Engineer: The target is a putative amidase domain-containing protein.

Target sequence: MLTEYPLDPTSAVSYARRWAFGRNPAYYDFDPIGGDCTNFISQCIFAAGAVMNFTPDIGWYYISLNDRAAAWTGVEYFARFILTNTGAGPFGRLISSRELRTGDVVQLGNSQRFYHTLLVIGRQSGEVLVAAHSRNVFGAKLSDYSFTQLRCLRIDSARRYT

Starting nanobody: QVQLVETGGGLVQAGGSLRLSCAASGRTLSTYFVAWFRQAPGTEREFVALILTDGRTHYADSVKGRFVISRDNDKNMAYLQMNSLKSEDTAIYYCGAVDQNRAGPLVPIDKWAYWGQGTQVTVSS

Structure prediction before any mutation:
């Protein structure tokens, strides 16, 4: 039986503060082979209390470099999983950029694709502040990024077996 | 709580085989991932093999093609078949069980797994 429960955005932000300028050795550093941005945000959501979804290939899980779901590390696969997940693990919905708050996830895109995943860590003087890998930031302004599309995800809940 | 007991260790000549068993009690293994780790003297415990609840497996590079992990949920057992043994396989082998709701990456698996007492495997040349 799957039971819904709230995730803890404070724990996600604490994880991001700990690791924004480093790499958690439990995970592979994807910077050399395509970028670490979604891997980092997945770690933050896991730290917020999500359980992994081990559905082969289409889940959201990280066992090792060679045994992980595309959704754990891939920008588009992550969004697809979050928006469609009816099983175990985190799930969420699209929101407008005006609704962004601590713990939300933003993805940056151009006319062709989304290419970057960042965690909202709060606001200061009306500015949305983010944490991300590659480039490593904690407290950067979202408005300082260059993009033509923005996808905002609220991931405030997960499901687990009970 | 799940309790785990490893058996099947012993002395074996290089090139030989052993089968380790991991017996669980207290709770069924059906919702747990099962892992084997090993530890040689003076080293940190190292990952050997993992089997998920759906039967998918993962192996350390040093044992791929030689070791096979399996499970039998009806008997509440997991197994490690070790073939083509080498002297560097000498270690205490531990089985661990991880609740699928708590499973994470392999490196910190020892922080959230229930462990057995271990069984000694000694490979002589």
């Amino acid at each position: 039986m799957l039971t819904e429960y709230p995730l803890d955005p404070t724990s996600a932000v604490s994880y991001a503060r700990r690791w924004a300028f480093g790499r958690n050795p439990a995970y592979y550093d994807f910077d050399p082979i395509g970028g670490d941005c979604t891997n980092f945000i997945s770690q933050c959501i896991f730290a917020a209390g999500a359980v992994m979804n081990f559905t082969p290939d289409i889940g959201w899980y990280y066992i090792s470099l060679n045994d992980r779901a595309a959704a754990w590390t891939g920008v588009e696969y992550f969004a697809r999983f979050i928006l469609t997940n009816t099983g175990a693990g985190p799930f969420g919905r699209l929101i407008s950029s005006r609704e962004l708050r601590t713990g939300d996830v933003v993805q940056l895109g151009n006319s062709q694709r989304f290419y970057h995943t960042l965690l909202v860590i709060g606001r200061q003087s009306g500015e949305v502040l983010v944490a991300a890998h590659s480039r490593n930031v904690f407290g950067a302004k979202l408005s300082d990024y260059s993009f033509t599309q923005l996808r905002c995800l609220r991931i405030d809940s997960a499901r687990r077996y009970t | 709580q799940v309790q785990l007991v490893e058996t099947g260790g012993g002395l074996v000549q290089a090139g030989g085989s052993l089968r380790l068993s991991c017996a669980a009690s207290g709770r069924t293994l059906s919702t747990y991932f099962v892992a084997w780790f090993r530890q040689a003297p003076g080293t940190e415990r190292e990952f050997v093999a993992l089997i998920l609840t759906d039967g998918r497996t993962h192996y350390a590079d040093s044992v791929k093609g030689r070791f096979v992990i399996s499970r039998d949920n009806d008997k509440n057992m997991a197994y490690l078949q070790m073939n083509s043994l080498k002297s560097e396989d000498t270690a205490i082998y531990y089985c661990g069980a991880v609740d699928q709701n708590r499973a994470g990456p392999l490196v910190p698996i020892d922080k959230w797994a229930y462990w057995g007492q271990g069984t000694q495997v000694t490979v002589s040349s």

Analyst: All structures and binding effects here are computed estimates that only experiments could confirm.

Engineer: The first candidate is Gly104Tyr in the nanobody's CDR3, numbering straight along each chain. The glycine only grazes the target's Phe46, Met52 and Tyr62. What is the predicted verdict: tighter, looser or the same binding?

Analyst: Much looser, with no reliable pose. Glycine has no side chain and permits unusual backbone angles, so a tyrosine probably either crowds those target residues or distorts the loop.

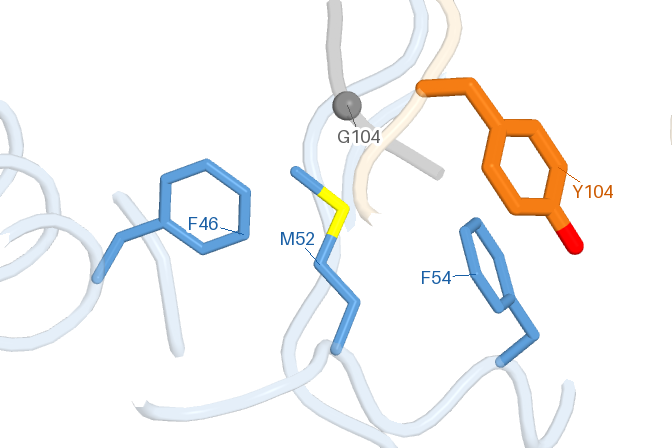
Gly104Tyr near the target's Phe46, Met52 and Phe54, with the old residue in gray, the new side chain in orange and target residues in blue. Only one of the repeated predictions is pictured each time, with dashes for its possible hydrogen bonds; the text counts only contacts that most of the models share.

Engineer: Next door, the binder's Pro105 rests against the target's Ala26, Tyr27 and Tyr62. In which direction does Pro105Phe push predicted binding?

Analyst: Steeply downward, and the nanobody cannot be placed with confidence. Proline is compact and stiffens the backbone. Phenylalanine is also hydrophobic, but likely fails to reproduce that shape between the target's tyrosines.

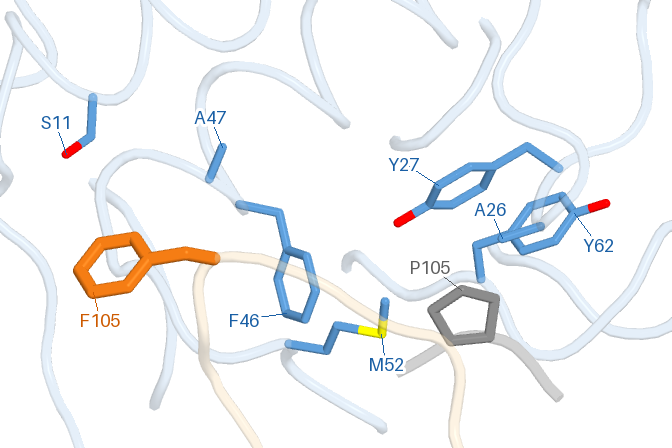
Pro105Phe laid onto the earlier design's pose, with target residues including Ala26, Tyr27 and Tyr62.

Engineer: Asn101, also in CDR3, lies against the target's Tyr161 and hydrogen-bonds to its backbone. Is predicted binding diminished in the Asn101Tyr variant?

Analyst: Yes, greatly, and no dependable pose emerges. A backbone hydrogen bond needs the right distance and angle, which a bulky ring at this position may make impossible.

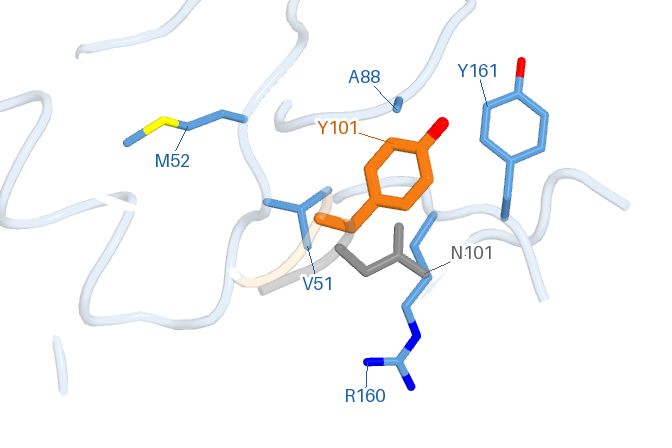
Asn101Tyr with target residues including Val51, Arg160 and Tyr161.

Engineer: Leu106 in CDR3 packs against the target's Ile63, and their backbones share a hydrogen bond. Does Leu106Asn come out tighter, looser or the same?

Analyst: Far looser in the prediction, with an uncertain pose. Asparagine could in principle keep a bond between backbones, so the likelier problem is putting a polar amide against a greasy isoleucine.

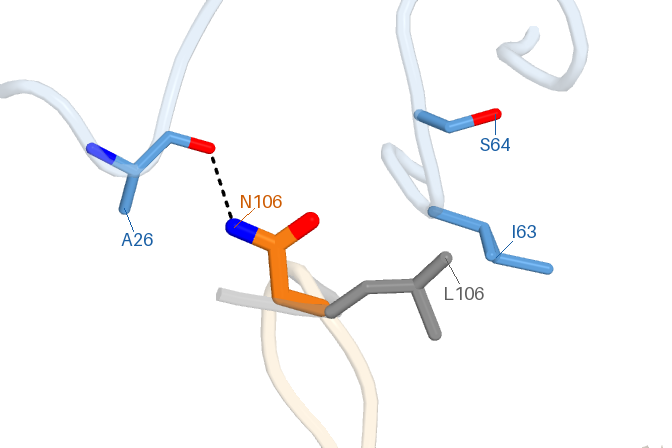
Leu106Asn beside the target's Ala26, Ile63 and Ser64.

Engineer: Over in CDR1, Phe33 sits against the target's Phe54. Which way does Phe33Met move computed binding?

Analyst: Sharply downward, leaving no trustworthy pose. Methionine is hydrophobic but flexible, which suggests that the flat, rigid ring matters for meeting Phe54.

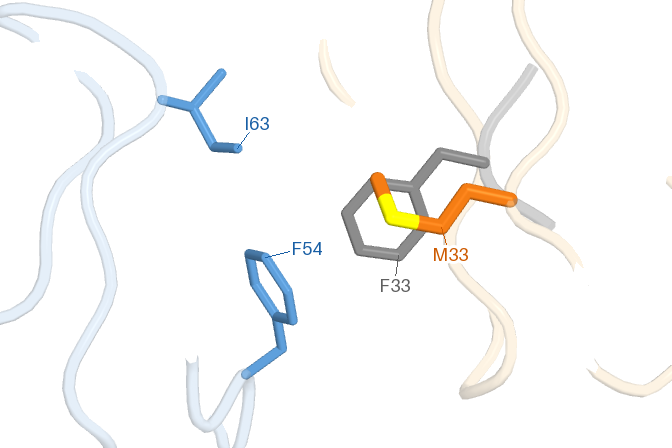
Phe33Met near the target's Phe54 and Ile63.

Engineer: Back to the binder's Pro105, among the target's Ala26, Tyr27 and Tyr62. Is binding expected to diminish with Pro105Asp?

Analyst: Yes, it is predicted to fall, though less drastically than with phenylalanine, and the pose is again unreliable. A charge is a poor match for this largely nonpolar spot. Since both replacements lose, proline's own shape and stiffness probably count.

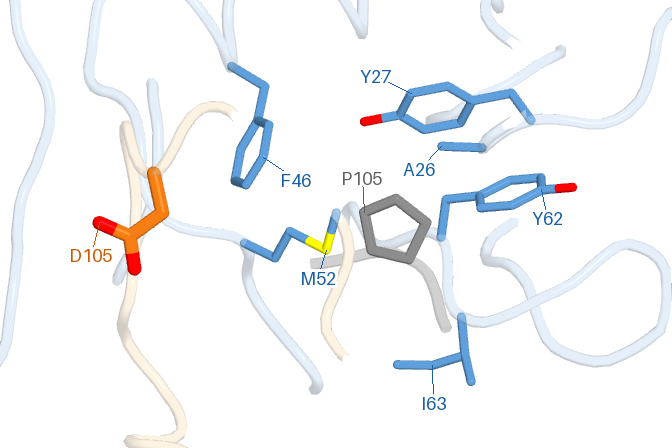
Pro105Asp laid onto the earlier design's pose, with target residues including Ala26, Tyr27 and Tyr62.

Engineer: Asn101Lys puts a positive charge where the binder's asparagine bonds to the backbone of the target's Tyr161. What is the computed verdict?

Analyst: Much looser, with no convincing placement. Lysine can donate hydrogen bonds, but it may be too long for this site, and the target's nearby Arg160 carries the same charge.

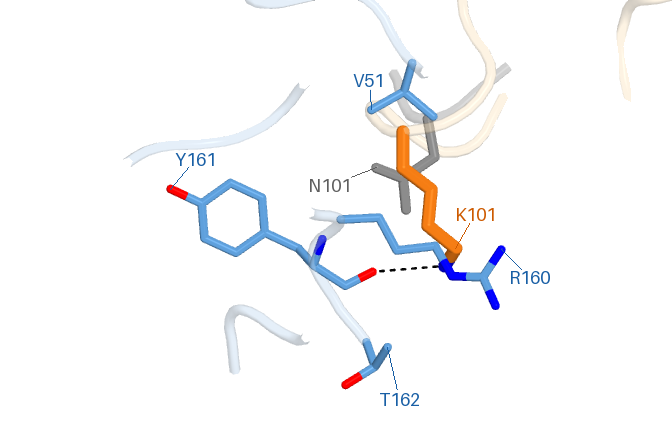
Asn101Lys with the target's Val51, Arg160, Tyr161 and Thr162.

Engineer: At the start of CDR2, Leu50 just brushes the target's Ile63. In which direction does Leu50Tyr push predicted binding?

Analyst: Upward, and this candidate replaces the starting design as the incumbent. Tyr50 packs against Ile63 and hydrogen-bonds to the target's Asp67, while the binder's Arg56 gains a hydrogen bond to the backbone of the target's Phe54. Tyrosine seems to span a gap that leucine leaves, with a ring for the nonpolar neighbor and a hydroxyl for the acidic one.

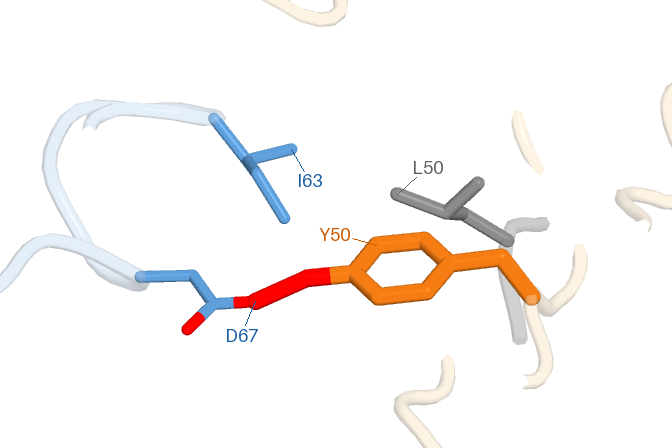
Leu50Tyr beside the target's Ile63 and Asp67.

Engineer: With Tyr50 in place, Phe33Asp replaces the binder's ring that meets the target's Phe54. Is predicted binding diminished?

Analyst: Yes, severely, and the pose is uncertain. Aspartate offers little nonpolar surface and is costly to bury. Together with the methionine result, this points to a need for the aromatic ring.

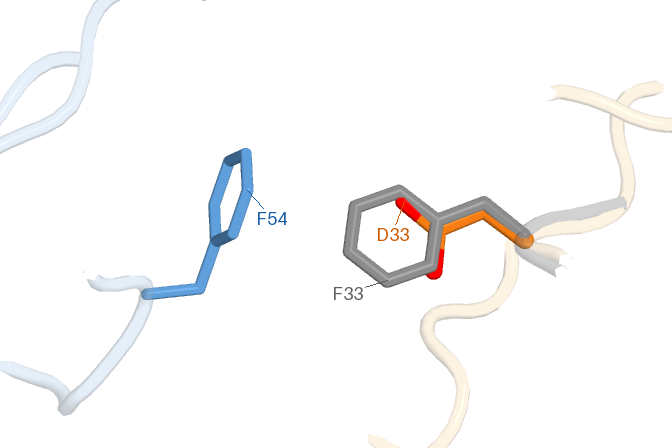
Phe33Asp laid onto the earlier design's pose, next to the target's Phe54.

Engineer: Asn101Asp keeps the size of the binder residue that bonds to the backbone of the target's Tyr161, but makes it acidic. Tighter, looser or the same?

Analyst: Predicted to be far looser than the incumbent, without a reliable pose. Size alone therefore cannot explain this position. Asparagine's amide both donates and accepts hydrogen bonds, whereas aspartate normally only accepts, so the site may need a small, neutral donor.

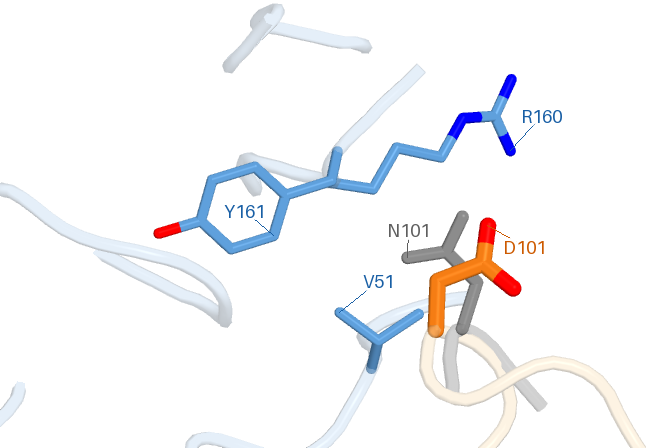
Asn101Asp with the target's Val51, Arg160 and Tyr161.

Engineer: Pro108 in CDR3 leans on the target's Ala26. Where does Pro108Leu send computed binding?

Analyst: Strongly upward, and it joins Tyr50 in the incumbent. Leu108 still contacts Ala26, but its neighbors adjust. The binder's Leu106 gains contact with the target's Phe54 and loses its backbone bond to Ile63, and Pro105 comes away from Ala26. Removing this proline may let the loop settle into a better fit, though the contacts alone do not explain so large a gain.

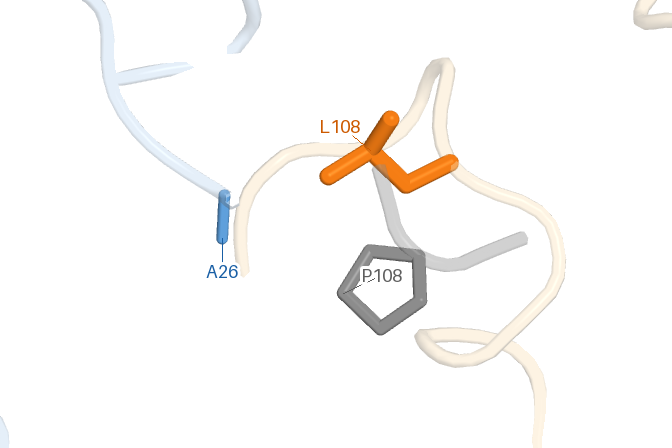
Pro108Leu beside the target's Ala26.

Engineer: The next CDR3 residue, Ile109, has no lasting contact with the target. Is predicted binding diminished in the Ile109Ala variant?

Analyst: No, it is enhanced, and Ala109 is carried forward with Tyr50 and Leu108. The alanine makes no steady target contact either, so any benefit is presumably indirect, perhaps through how the loop folds against the nanobody.

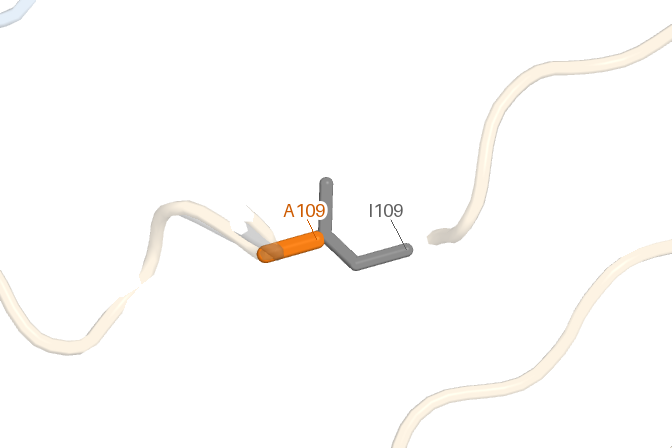
Ile109Ala, with no target residue close enough to be drawn.

Engineer: His58 in CDR2 only skims the target's Asp67. What is the predicted verdict on His58Lys?

Analyst: Tighter, so Lys58 is added to the incumbent. It forms a salt bridge with Asp67 and lies against the target's Ile63, while the binder's Arg56 now also packs against the target's Phe54. Lysine is longer than histidine and more reliably positive, which plausibly lets its carbon chain cover the isoleucine while its tip reaches the acid.

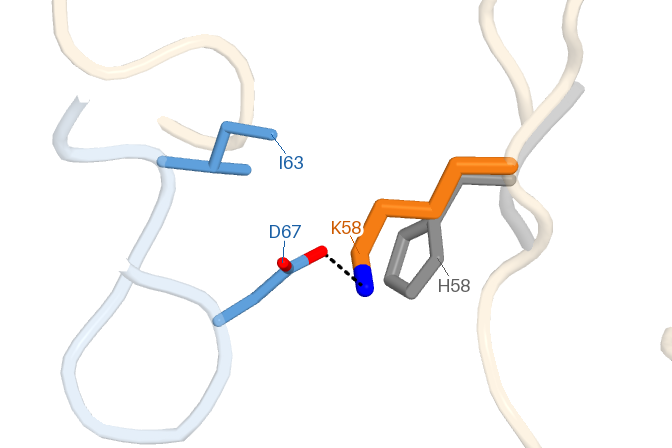
His58Lys with the target's Ile63 and Asp67.

Engineer: Lys111 in CDR3 has only a glancing contact with the target's Ala26. In which direction does Lys111Asp push predicted binding?

Analyst: A long way downward. Asp111 has no steady contact with the target, and losing so faint a touch hardly accounts for the drop. Reversing the charge might disturb the loop, which already has an aspartate at position 110, but that is conjecture.

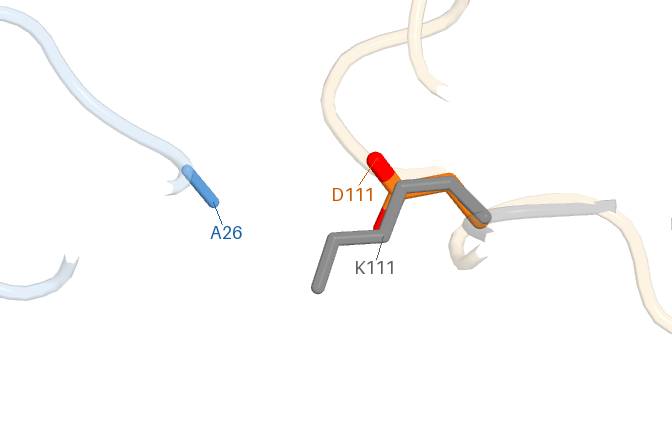
Lys111Asp near the target's Ala26.

Engineer: In the incumbent, Tyr50 lies against the target's Ile63. Is computed binding diminished by Tyr50Asp?

Analyst: Yes, diminished. Asp50 makes no lasting target contact, and the binder's Lys58 loses its packing against Ile63 as well. Aspartate is probably too short and polar to cover that isoleucine, and it brings a negative charge toward the target's Asp67.

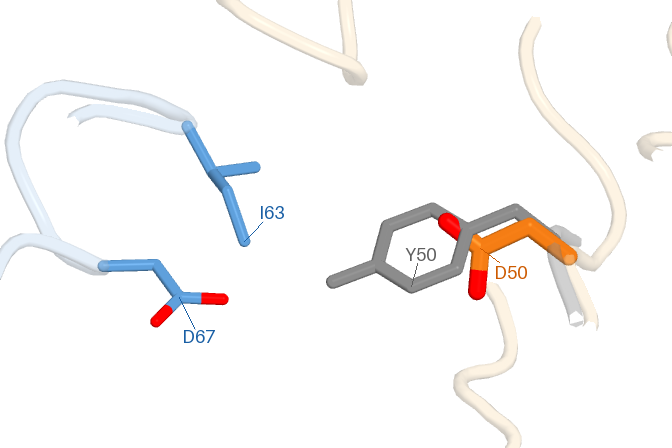
Tyr50Asp with the target's Ile63 and Asp67.

Engineer: The incumbent's Asn101 touches the target's Val51, Arg160 and Tyr161, and keeps its hydrogen bond to the Tyr161 backbone. Is Asn101Phe predicted to bind tighter, looser or the same?

Analyst: Far looser, and the nanobody shifts on the target. Phe101 lands against the target's Ala50 and Val51, without the hydrogen bond. The binder's Thr31, Asp54 and Arg56 pick up the target's Thr162, Tyr161 and Tyr61, respectively. Meanwhile the binder's Tyr50 and Lys58 leave Ile63, and Arg56 leaves the target's Pro56. As with tyrosine, lysine and aspartate, the likely cause is losing a small neutral amide that fits this site.

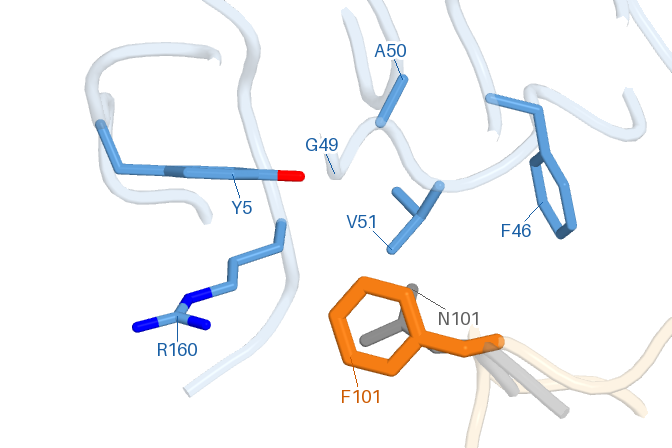
Asn101Phe with the old binder laid onto the new pose, and target residues including Ala50, Val51 and Arg160.

Engineer: Which design is best overall?

Analyst: The one carrying Leu50Tyr/His58Lys/Pro108Leu/Ile109Ala. It is predicted to bind far better than the starting nanobody, and its interface is modelled with confidence.

Final sequence: QVQLVETGGGLVQAGGSLRLSCAASGRTLSTYFVAWFRQAPGTEREFVAYILTDGRTKYADSVKGRFVISRDNDKNMAYLQMNSLKSEDTAIYYCGAVDQNRAGPLVLADKWAYWGQGTQVTVSS

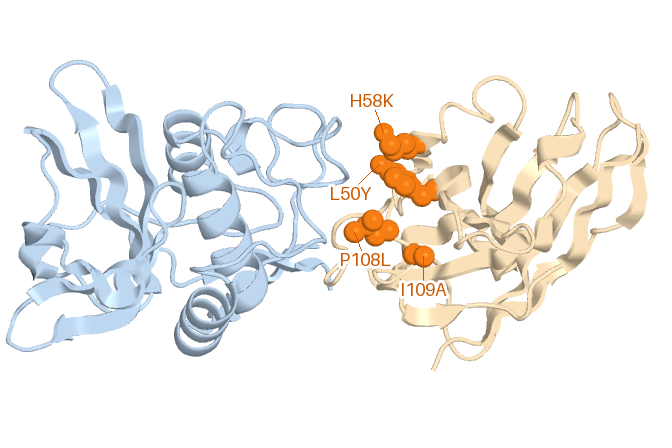
The whole final complex, with the target in pale blue, the binder in pale orange and the side chains that differ from the start as orange spheres.

Engineer: What does this target want from a binder?

Analyst: The predictions favor nonpolar packing over its loops, supported by well-placed polar contacts. The target's Phe54 is met by the binder's Phe33, Arg56, Ala103 and Leu106, with an aromatic ring preferred at 33. The target's Ile63 is covered by the binder's Tyr50, Lys58 and Leu106, and Lys58 also supplies the positive charge for the target's Asp67. On the target's strand, Tyr161 is met by the binder's Gln100 and Asn101, and asparagine beats every alternative tried at 101.

Elsewhere in CDR3, the predictions favor glycine at 104, proline at 105 against the target's Tyr27 and Tyr62, and leucine at 108 against its Ala26. They also prefer alanine at 109 and lysine at 111, for reasons the contacts leave open. They argue against aromatic rings at binder positions 101, 104 and 105, a polar amide at 106, and aspartate at 33, 50, 101, 105 or 111.